User: A tryptophan on a helix marks this site on a YfbU family protein from the Azotobacter group. The binder is a nanobody, numbered sequentially rather than by an antibody scheme.

Target: MEFSNQQKLIITLLTDIHARLGIDNSVDPLFVQRMVQRGHGWALGWAYPGLFEDGIEPPEAVTFVAEVLTMWEAIEETYAGFDQARKDQLAELAPTFGRDPQFRGFDGSHEADLRGIVHILVDDLGRWPAFRGRDTDSHRILADGYRRMLEVYARIADSGPESRLSVEALAEILNAKIIPKSGMELDANVLRWA

Starting nanobody: QGQLVESGGGLVQPGGSLRLSCADAGDGFINSAMAWYRQAPGKERELVARIIFDGFTNYADFVKGRFTISRDNAKSTLYLQMNSLKPEDTAMYYCARLRLLGGTPAYWGQGTRVTVSA

Folding the sequences together gives this model.
Amino acid sequence: MEFSNQQKLIITLLTDIHARLGIDNSVDPLFVQRMVQRGHGWALGWAYPGLFEDGIEPPEAVTFVAEVLTMWEAIEETYAGFDQARKDQLAELAPTFGRDPQFRGFDGSHEADLRGIVHILVDDLGRWPAFRGRDTDSHRILADGYRRMLEVYARIADSGPESRLSVEALAEILNAKIIPKSGMELDANVLRWA
Amino acid sequence: QGQLVESGGGLVQPGGSLRLSCADAGDGFINSAMAWYRQAPGKERELVARIIFDGFTNYADFVKGRFTISRDNAKSTLYLQMNSLKPEDTAMYYCARLRLLGGTPAYWGQGTRVTVSA
């Protein structure tokens, strides 16, 4: 959902008036104003699902971030359920990223839009509450690594009815974050950049 | 084996209606995408309808306008309202939980049979 500059001005003025009047049992005028001004009209559909016929189709970036959060929730919940033997096994199978795997967010400079979507989903919309309060500035460009992880995660999700990942599956997902230099070989310089 | 339990299928005459339900006991229902699939005898399982996080919906062309997918996040339940049923809608209907919006289902229910006969 896109807004013209004229629509943004009208909505800003109306939401300022709405906020001053303290209207109960209505939309949150400051939330609406922020989402409209920042170009996040999709978030209105998430917050007010009955307001828009057939919902609001989310932008591709929002879908991507939602999938990243879904995947990382599964990774972190699976890891938290491992005993020490499985944690040790994961560290052997995924030596780079298998030690205390956590969602680190996105780069605050080059991925600011994606990081902003995380905060809308988690903080404004109350989704994926496990990530609330977390530092989401990774100081590293991570989106492409997450896309590679999602490709593996999608394939593994076909493997059965289990809600939890095996140690081997989790290792495969985490290792996909690394860009292979020549097939199966890992390069330390690539790891510094991912 | 599934964590999804479908109900509401049955025998109905052409032009009739049925409402299918799917209870999902799994964690994180509100953050999941859900779908209905169907499989007629001798055919491959096909998508009927999909609903994602904010209630945005997609329908297969063959059911457009006759079926409505919905969800109740408080009850962790997915629904399919089927109106104006036709004999070609006869199939086993499956609830599915999607891990990713574009991926294949992570879980299937056991299915509920819908029979539409004159």

In the binder's CDR2, Ile52 rests on target Pro58, and Phe56 on target Ile56, Glu57 and Pro58. Do I52L and F56Y compromise binding?

Model: Every structure and outcome here, however plausible, is computed rather than measured. Yes, the pair compromises predicted binding, so the starting design remains the running best. No reliable pose emerges to show which change is responsible.

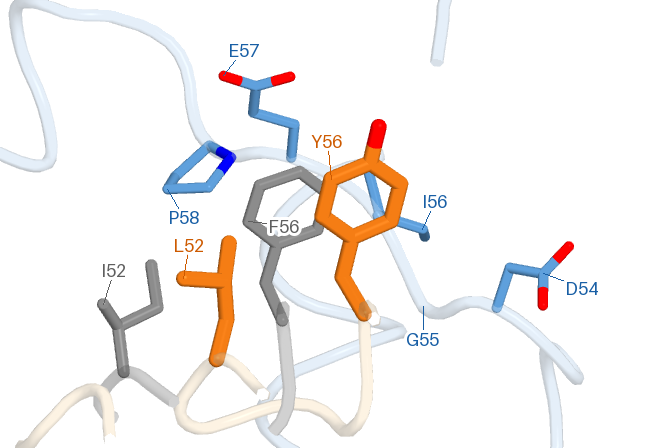
I52L and F56Y near target Ile56, Glu57 and Pro58, with old side chains gray, new ones orange and target residues blue. These views use one predicted model apiece and draw its polar contacts as dashes; the text counts only contacts that most of the models share.

User: Binder Asp54 lies against target Trp46. Does D54N improve complementarity at the interface?

Model: Yes, predicted binding improves greatly, making this the running best. Asn54 keeps that contact, reaches target Pro58 and hydrogen-bonds to the backbone of target Ile56. The likely reason is that an amide can donate a hydrogen bond, which a carboxylate cannot.

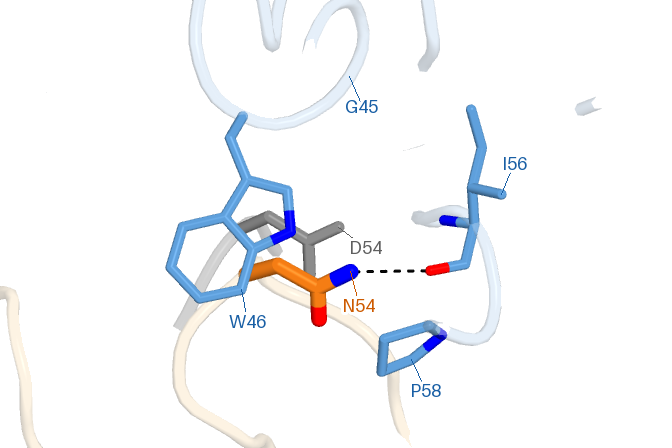
D54N beside target Trp46, Ile56 and Pro58.

User: Binder Phe56 now spans target Gly55 through Pro58, while Gly102 in CDR3 has no stable partner. What do F56Y and G102E do to the strength of the complex?

Model: They strengthen it in the prediction, and both carry forward. Tyr56 covers the same stretch, and Glu102 only grazes target Ala154. These contacts don't explain the gain.

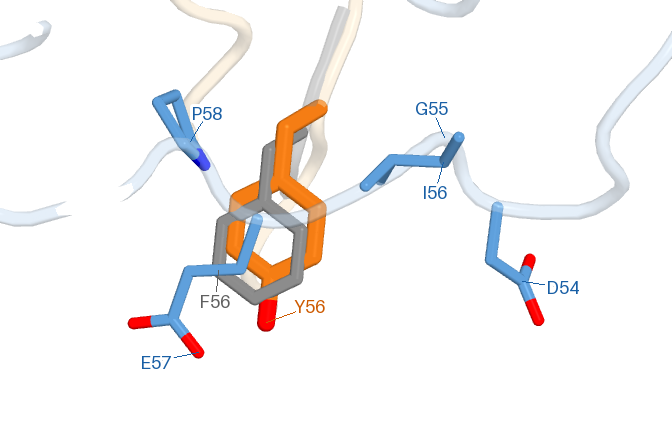
F56Y along target Asp54 through Pro58.

User: Does Y56G, removing the binder's ring from that stretch, compromise binding relative to the running best?

Model: Yes, modelled binding suffers, so tyrosine stays. Gly56 makes no lasting contact, and binder Leu101 and Tyr107 lose target Thr63 and Pro161, respectively. The ring probably helps seat the whole nanobody.

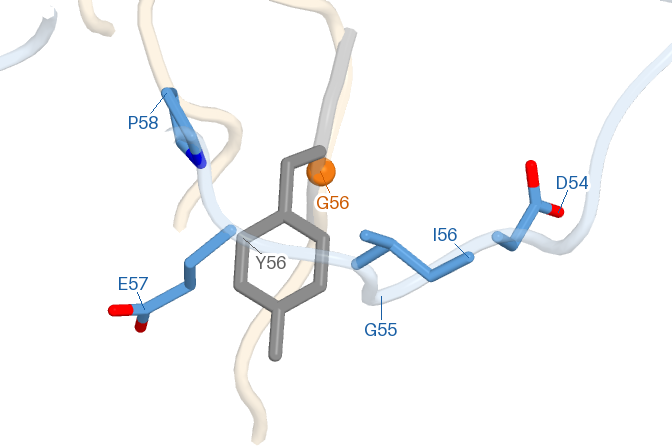
Y56G beside target Gly55 through Pro58.

User: In CDR3, Leu101 touches target Thr63 and hydrogen-bonds through its backbone to target Glu67. Binder Tyr107 meets target Pro161 and Ser163. Do L101K and Y107F improve the fit?

Model: No, predicted binding worsens sharply, and neither is kept. The nanobody shifts, Lys101 lies on target Leu150 without the backbone bond, and Phe107 just brushes target Pro161. Either the added charge or the missing hydroxyl could be costly.

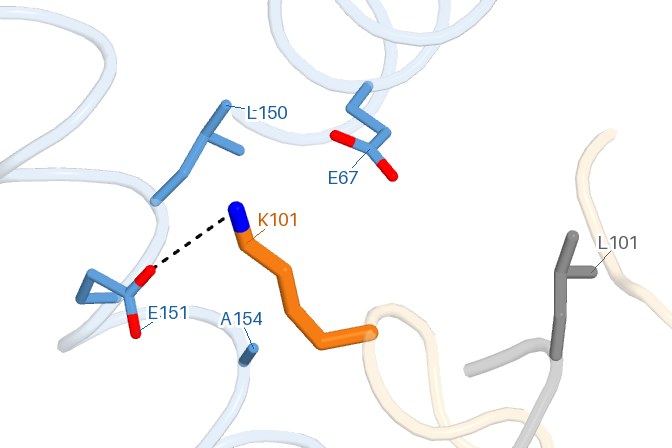
L101K near target Glu67 and Leu150, with the old binder laid onto the new pose.

User: Binder Asn54 contacts target Trp46, Ile56 and Pro58, while binder Thr57 skims the target's Asp54. How do N54D and T57I affect the strength of the complex?

Model: They are predicted to weaken it greatly and are dropped. There is no dependable pose, but undoing the earlier gain at position 54 is a plausible cause. The share due to I57 replacing threonine is unknown.

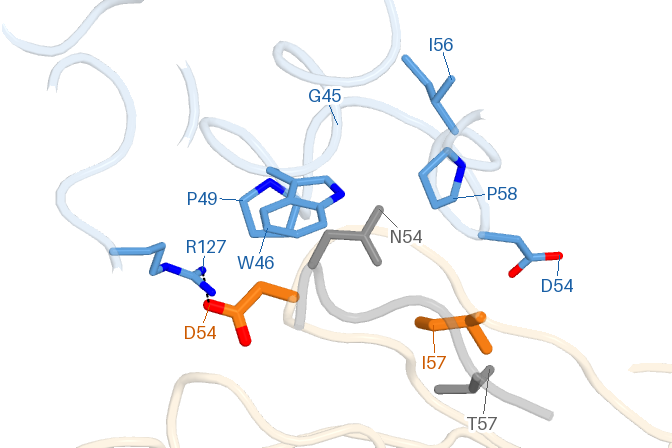
N54D and T57I near target Trp46, Asp54 and Ile56.

User: Ser32 in CDR1 has no regular contact, and binder Ala106 only grazes target Asp158 and Gly160. Do S32Y and A106G compromise binding?

Model: No, they are a predicted improvement and join the running best. In a shifted pose, Tyr32 lies against target Thr70 and Asp158 and hydrogen-bonds to target Tyr153 and Asp158. Binder Asn31 gains a bond to target Glu73, while binder Gly106 stays peripheral. The tyrosine seems to bridge a gap, though this round doesn't separate the changes.

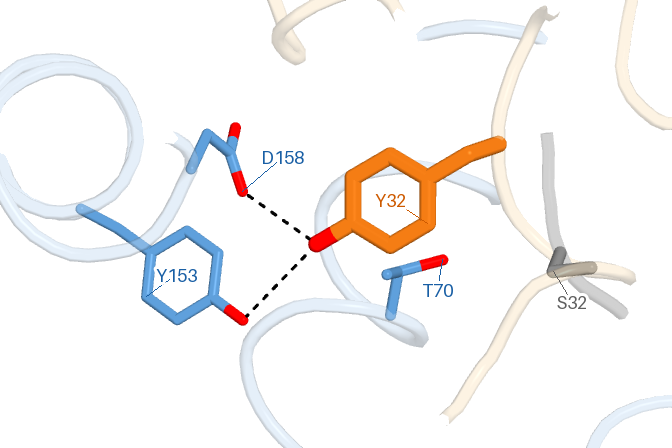
S32Y among target Thr70, Tyr153 and Asp158.

User: Binder Tyr56 now covers target Gly55 through Glu57. Binder Leu101 meets target Leu150 and Glu151, retaining its bond to Glu67. Do Y56E and L101Y improve complementarity?

Model: No, computed binding is much worse, and both are discarded. No trustworthy pose results. Glutamate may be repelled by the acidic target loop, or tyrosine may crowd the helices.

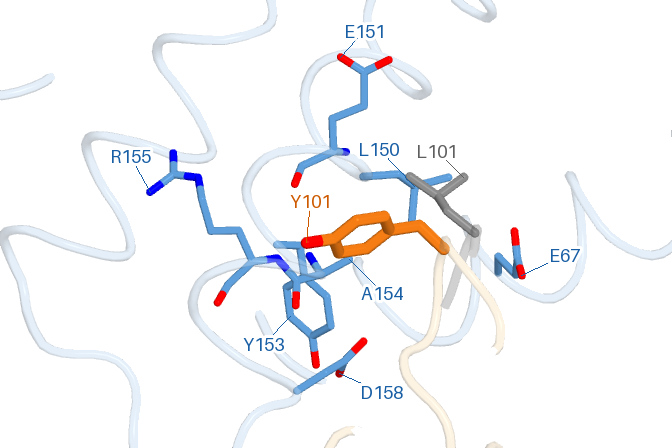
L101Y near target Glu67, Leu150 and Glu151, with the variant laid onto the earlier pose.

User: Binder Tyr32 links target Thr70, Tyr153 and Asp158. What does Y32T do to the strength of the complex?

Model: It weakens the modelled complex greatly, so Tyr32 remains. Thr32 holds none of those partners, and binder Asn31 and Leu100 also lose target Thr70. This lone change shows that the tyrosine matters, presumably because a short side chain cannot carry its hydroxyl far enough.

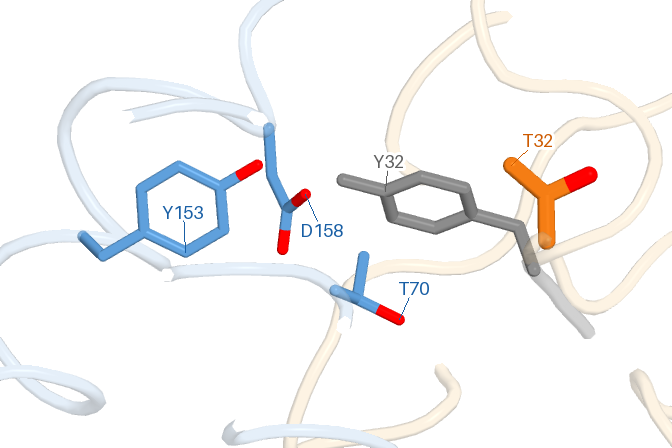
Y32T facing target Thr70, Tyr153 and Asp158.

User: Does L101A compromise binding by trimming the binder leucine that contacts target Glu67, Leu150 and Glu151?

Model: Yes, predicted binding falls, and leucine is retained. Ala101 preserves the backbone bond to target Glu67 but loses the packing, and the pose moves. The side chain's nonpolar bulk apparently contributes too.

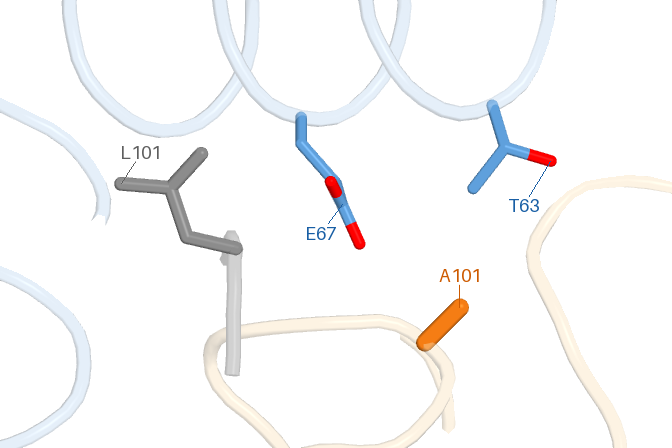
L101A near target Thr63 and Glu67, with the old binder laid onto the new pose.

User: Binder Tyr56 lies along target Gly55 through Glu57, and binder Gly106 skims target Asp158 and Ser159. Do Y56F and G106K improve the fit?

Model: No, binding is expected to worsen, and the running best stands. Phe56 keeps the same neighbors, while Lys106 reaches target Arg155. The pose shifts, costing binder Tyr32 and Thr57 hydrogen bonds to target Asp158 and Asp54, respectively, which may outweigh the new contact.

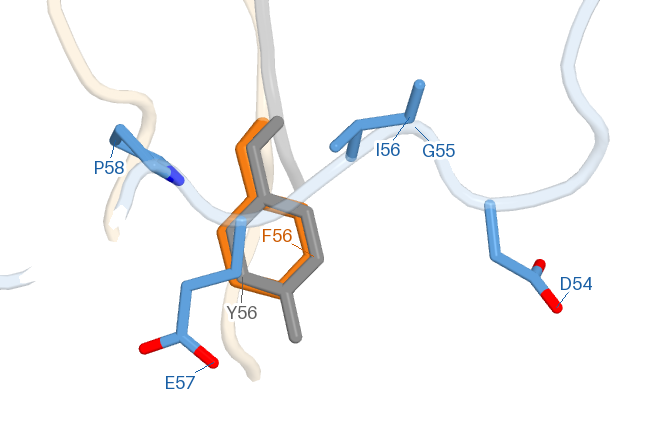
Y56F along target Asp54 through Pro58.

User: Binder Thr57 now hydrogen-bonds to both backbone and side chain of target Asp54. Binder Tyr107 rests on target Gly160 and Pro161. What do T57Y and Y107M do to the complex?

Model: They weaken it severely in the prediction and are set aside. Tyr57 bonds to target Asp54 and the Glu53 backbone, but the backbone-to-backbone pairing disappears. Met107 hardly reaches the old partners. Either loss could account for the decline.

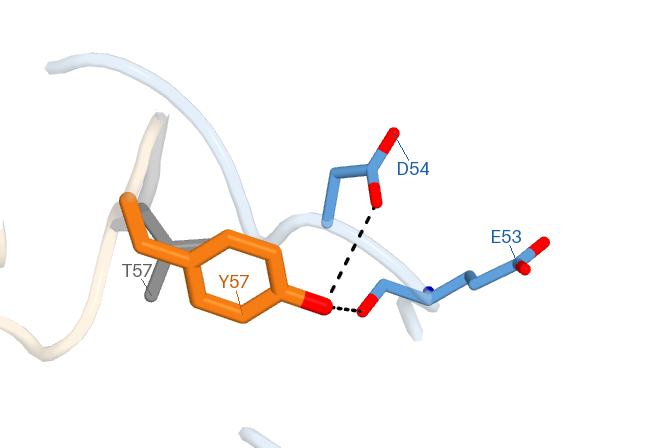
T57Y beside target Glu53 and Asp54.

User: Binder Tyr32 engages target Thr70, Tyr153 and Asp158, and binder Tyr56 covers target Gly55 through Glu57. Do Y32S and Y56F compromise binding?

Model: Yes, predicted binding drops steeply, so both tyrosines stay. The nanobody moves, Ser32 finds no steady partner, and Phe56 holds only target Ile56 and Glu57. The resemblance to Y32T suggests that position 32 bears much of the cost.

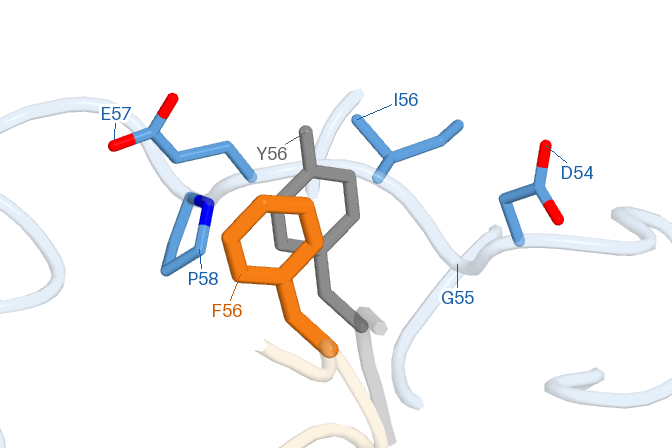
Y56F near target Gly55, Ile56 and Glu57.

User: Binder Asn54 meets target Trp46, Ile56 and Pro58. Binder Leu100 sits against target Glu67, Thr70 and Tyr153, its backbone bonded to Asp158. Do N54G and L100R improve complementarity?

Model: No, modelled binding worsens, and neither carries forward. In an altered pose, Arg100 forms a salt bridge with target Glu67 and touches Leu150 and Ala154, while Gly54 merely brushes target Gly45 and Trp46. The bridge apparently cannot repay the lost hydrogen bonds and packing.

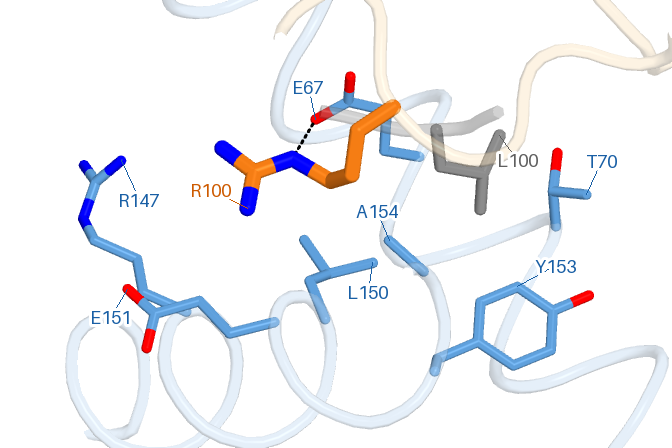
L100R among target Glu67, Leu150 and Ala154.

User: Binder Asn54 still has those partners, and binder Arg99 leans on target Asp158. What do N54S and R99L do to the strength of the complex?

Model: They are predicted to weaken it greatly, leaving the running best unchanged. Ser54 retains only target Trp46, Leu99 moves to target Ala154 and Ala157, and binder Tyr32 loses its bond to target Asp158. Serine may be too short to replace the amide, and leucine may suit the acidic neighbor less than arginine does.

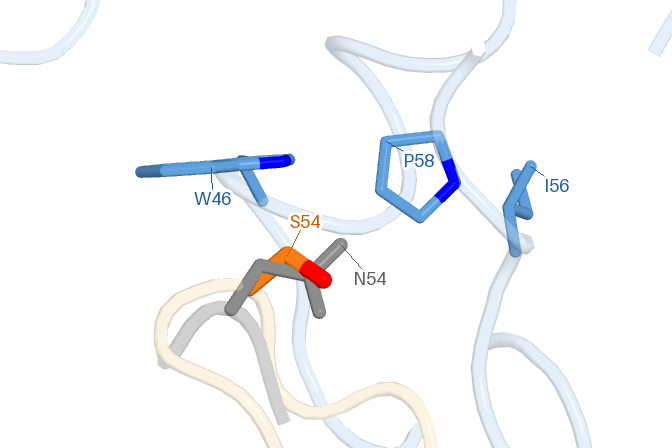
N54S beside target Trp46, Ile56 and Pro58.

User: The binder's Gly55 makes only glancing contact with target Asp54. Does G55Y compromise binding?

Model: Yes, computed binding is far poorer, and glycine stays. With no convincing pose, the cause is uncertain. CDR2 may lack room for a ring here, or need a backbone shape that favors glycine.

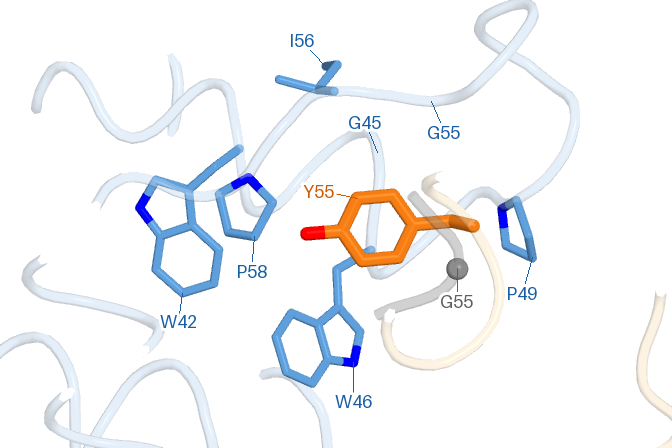
G55Y near target Trp42, Trp46 and Pro49.

User: Binder Asn31 nestles against target Thr70 and Trp128 and hydrogen-bonds to target Glu73 and Arg127. Does N31D improve complementarity?

Model: No, predicted binding worsens greatly, so asparagine is kept. The variant cannot be placed reliably. Aspartate might suit target Arg127, but it lacks the amide's hydrogen-bond donor and probably repels target Glu73.

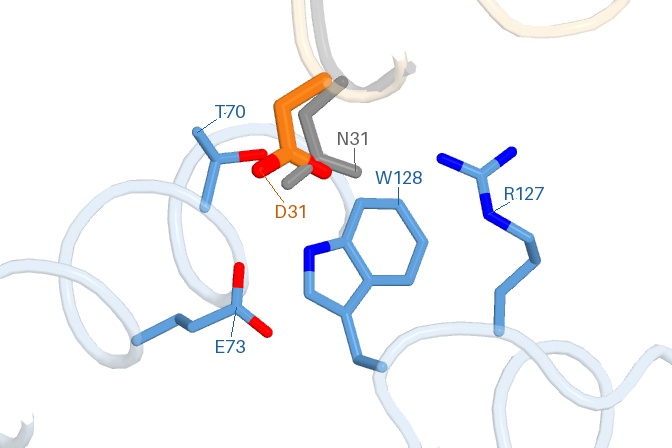
N31D near target Glu73, Arg127 and Trp128, with the variant laid onto the earlier pose.

User: Which design is best overall?

Model: The one carrying S32Y, D54N, F56Y, G102E and A106G, which is predicted to bind far better than the start, with a confidently modelled interface.

Its sequence: QGQLVESGGGLVQPGGSLRLSCADAGDGFINYAMAWYRQAPGKERELVARIIFNGYTNYADFVKGRFTISRDNAKSTLYLQMNSLKPEDTAMYYCARLRLLEGTPGYWGQGTRVTVSA

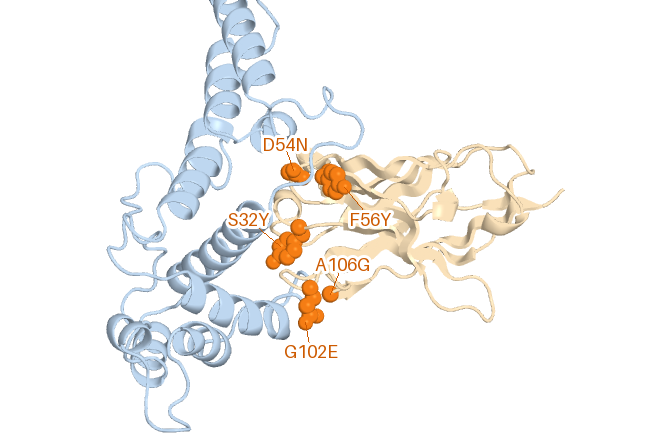
The whole final complex, with the target pale blue, the binder pale orange and side chains that differ from the start as orange spheres.

User: What does this target want from a binder?

Model: The predictions favor neutral amides at binder positions 31 and 54, the first bonding to target Glu73 and Arg127, the second to the target backbone beside Trp46. They favor a long-reaching tyrosine at binder position 32, an aromatic ring at 56 along the target loop, and leucine at 101 against target Leu150.

Binder Thr57, Arg99, Leu100 and Tyr107 add hydrogen bonds and packing, though the evidence for them comes from paired changes. The predictions argue against aspartate at binder positions 31 and 54, a bulky ring in place of the binder's Gly55, and small side chains at 32, 56 and 101.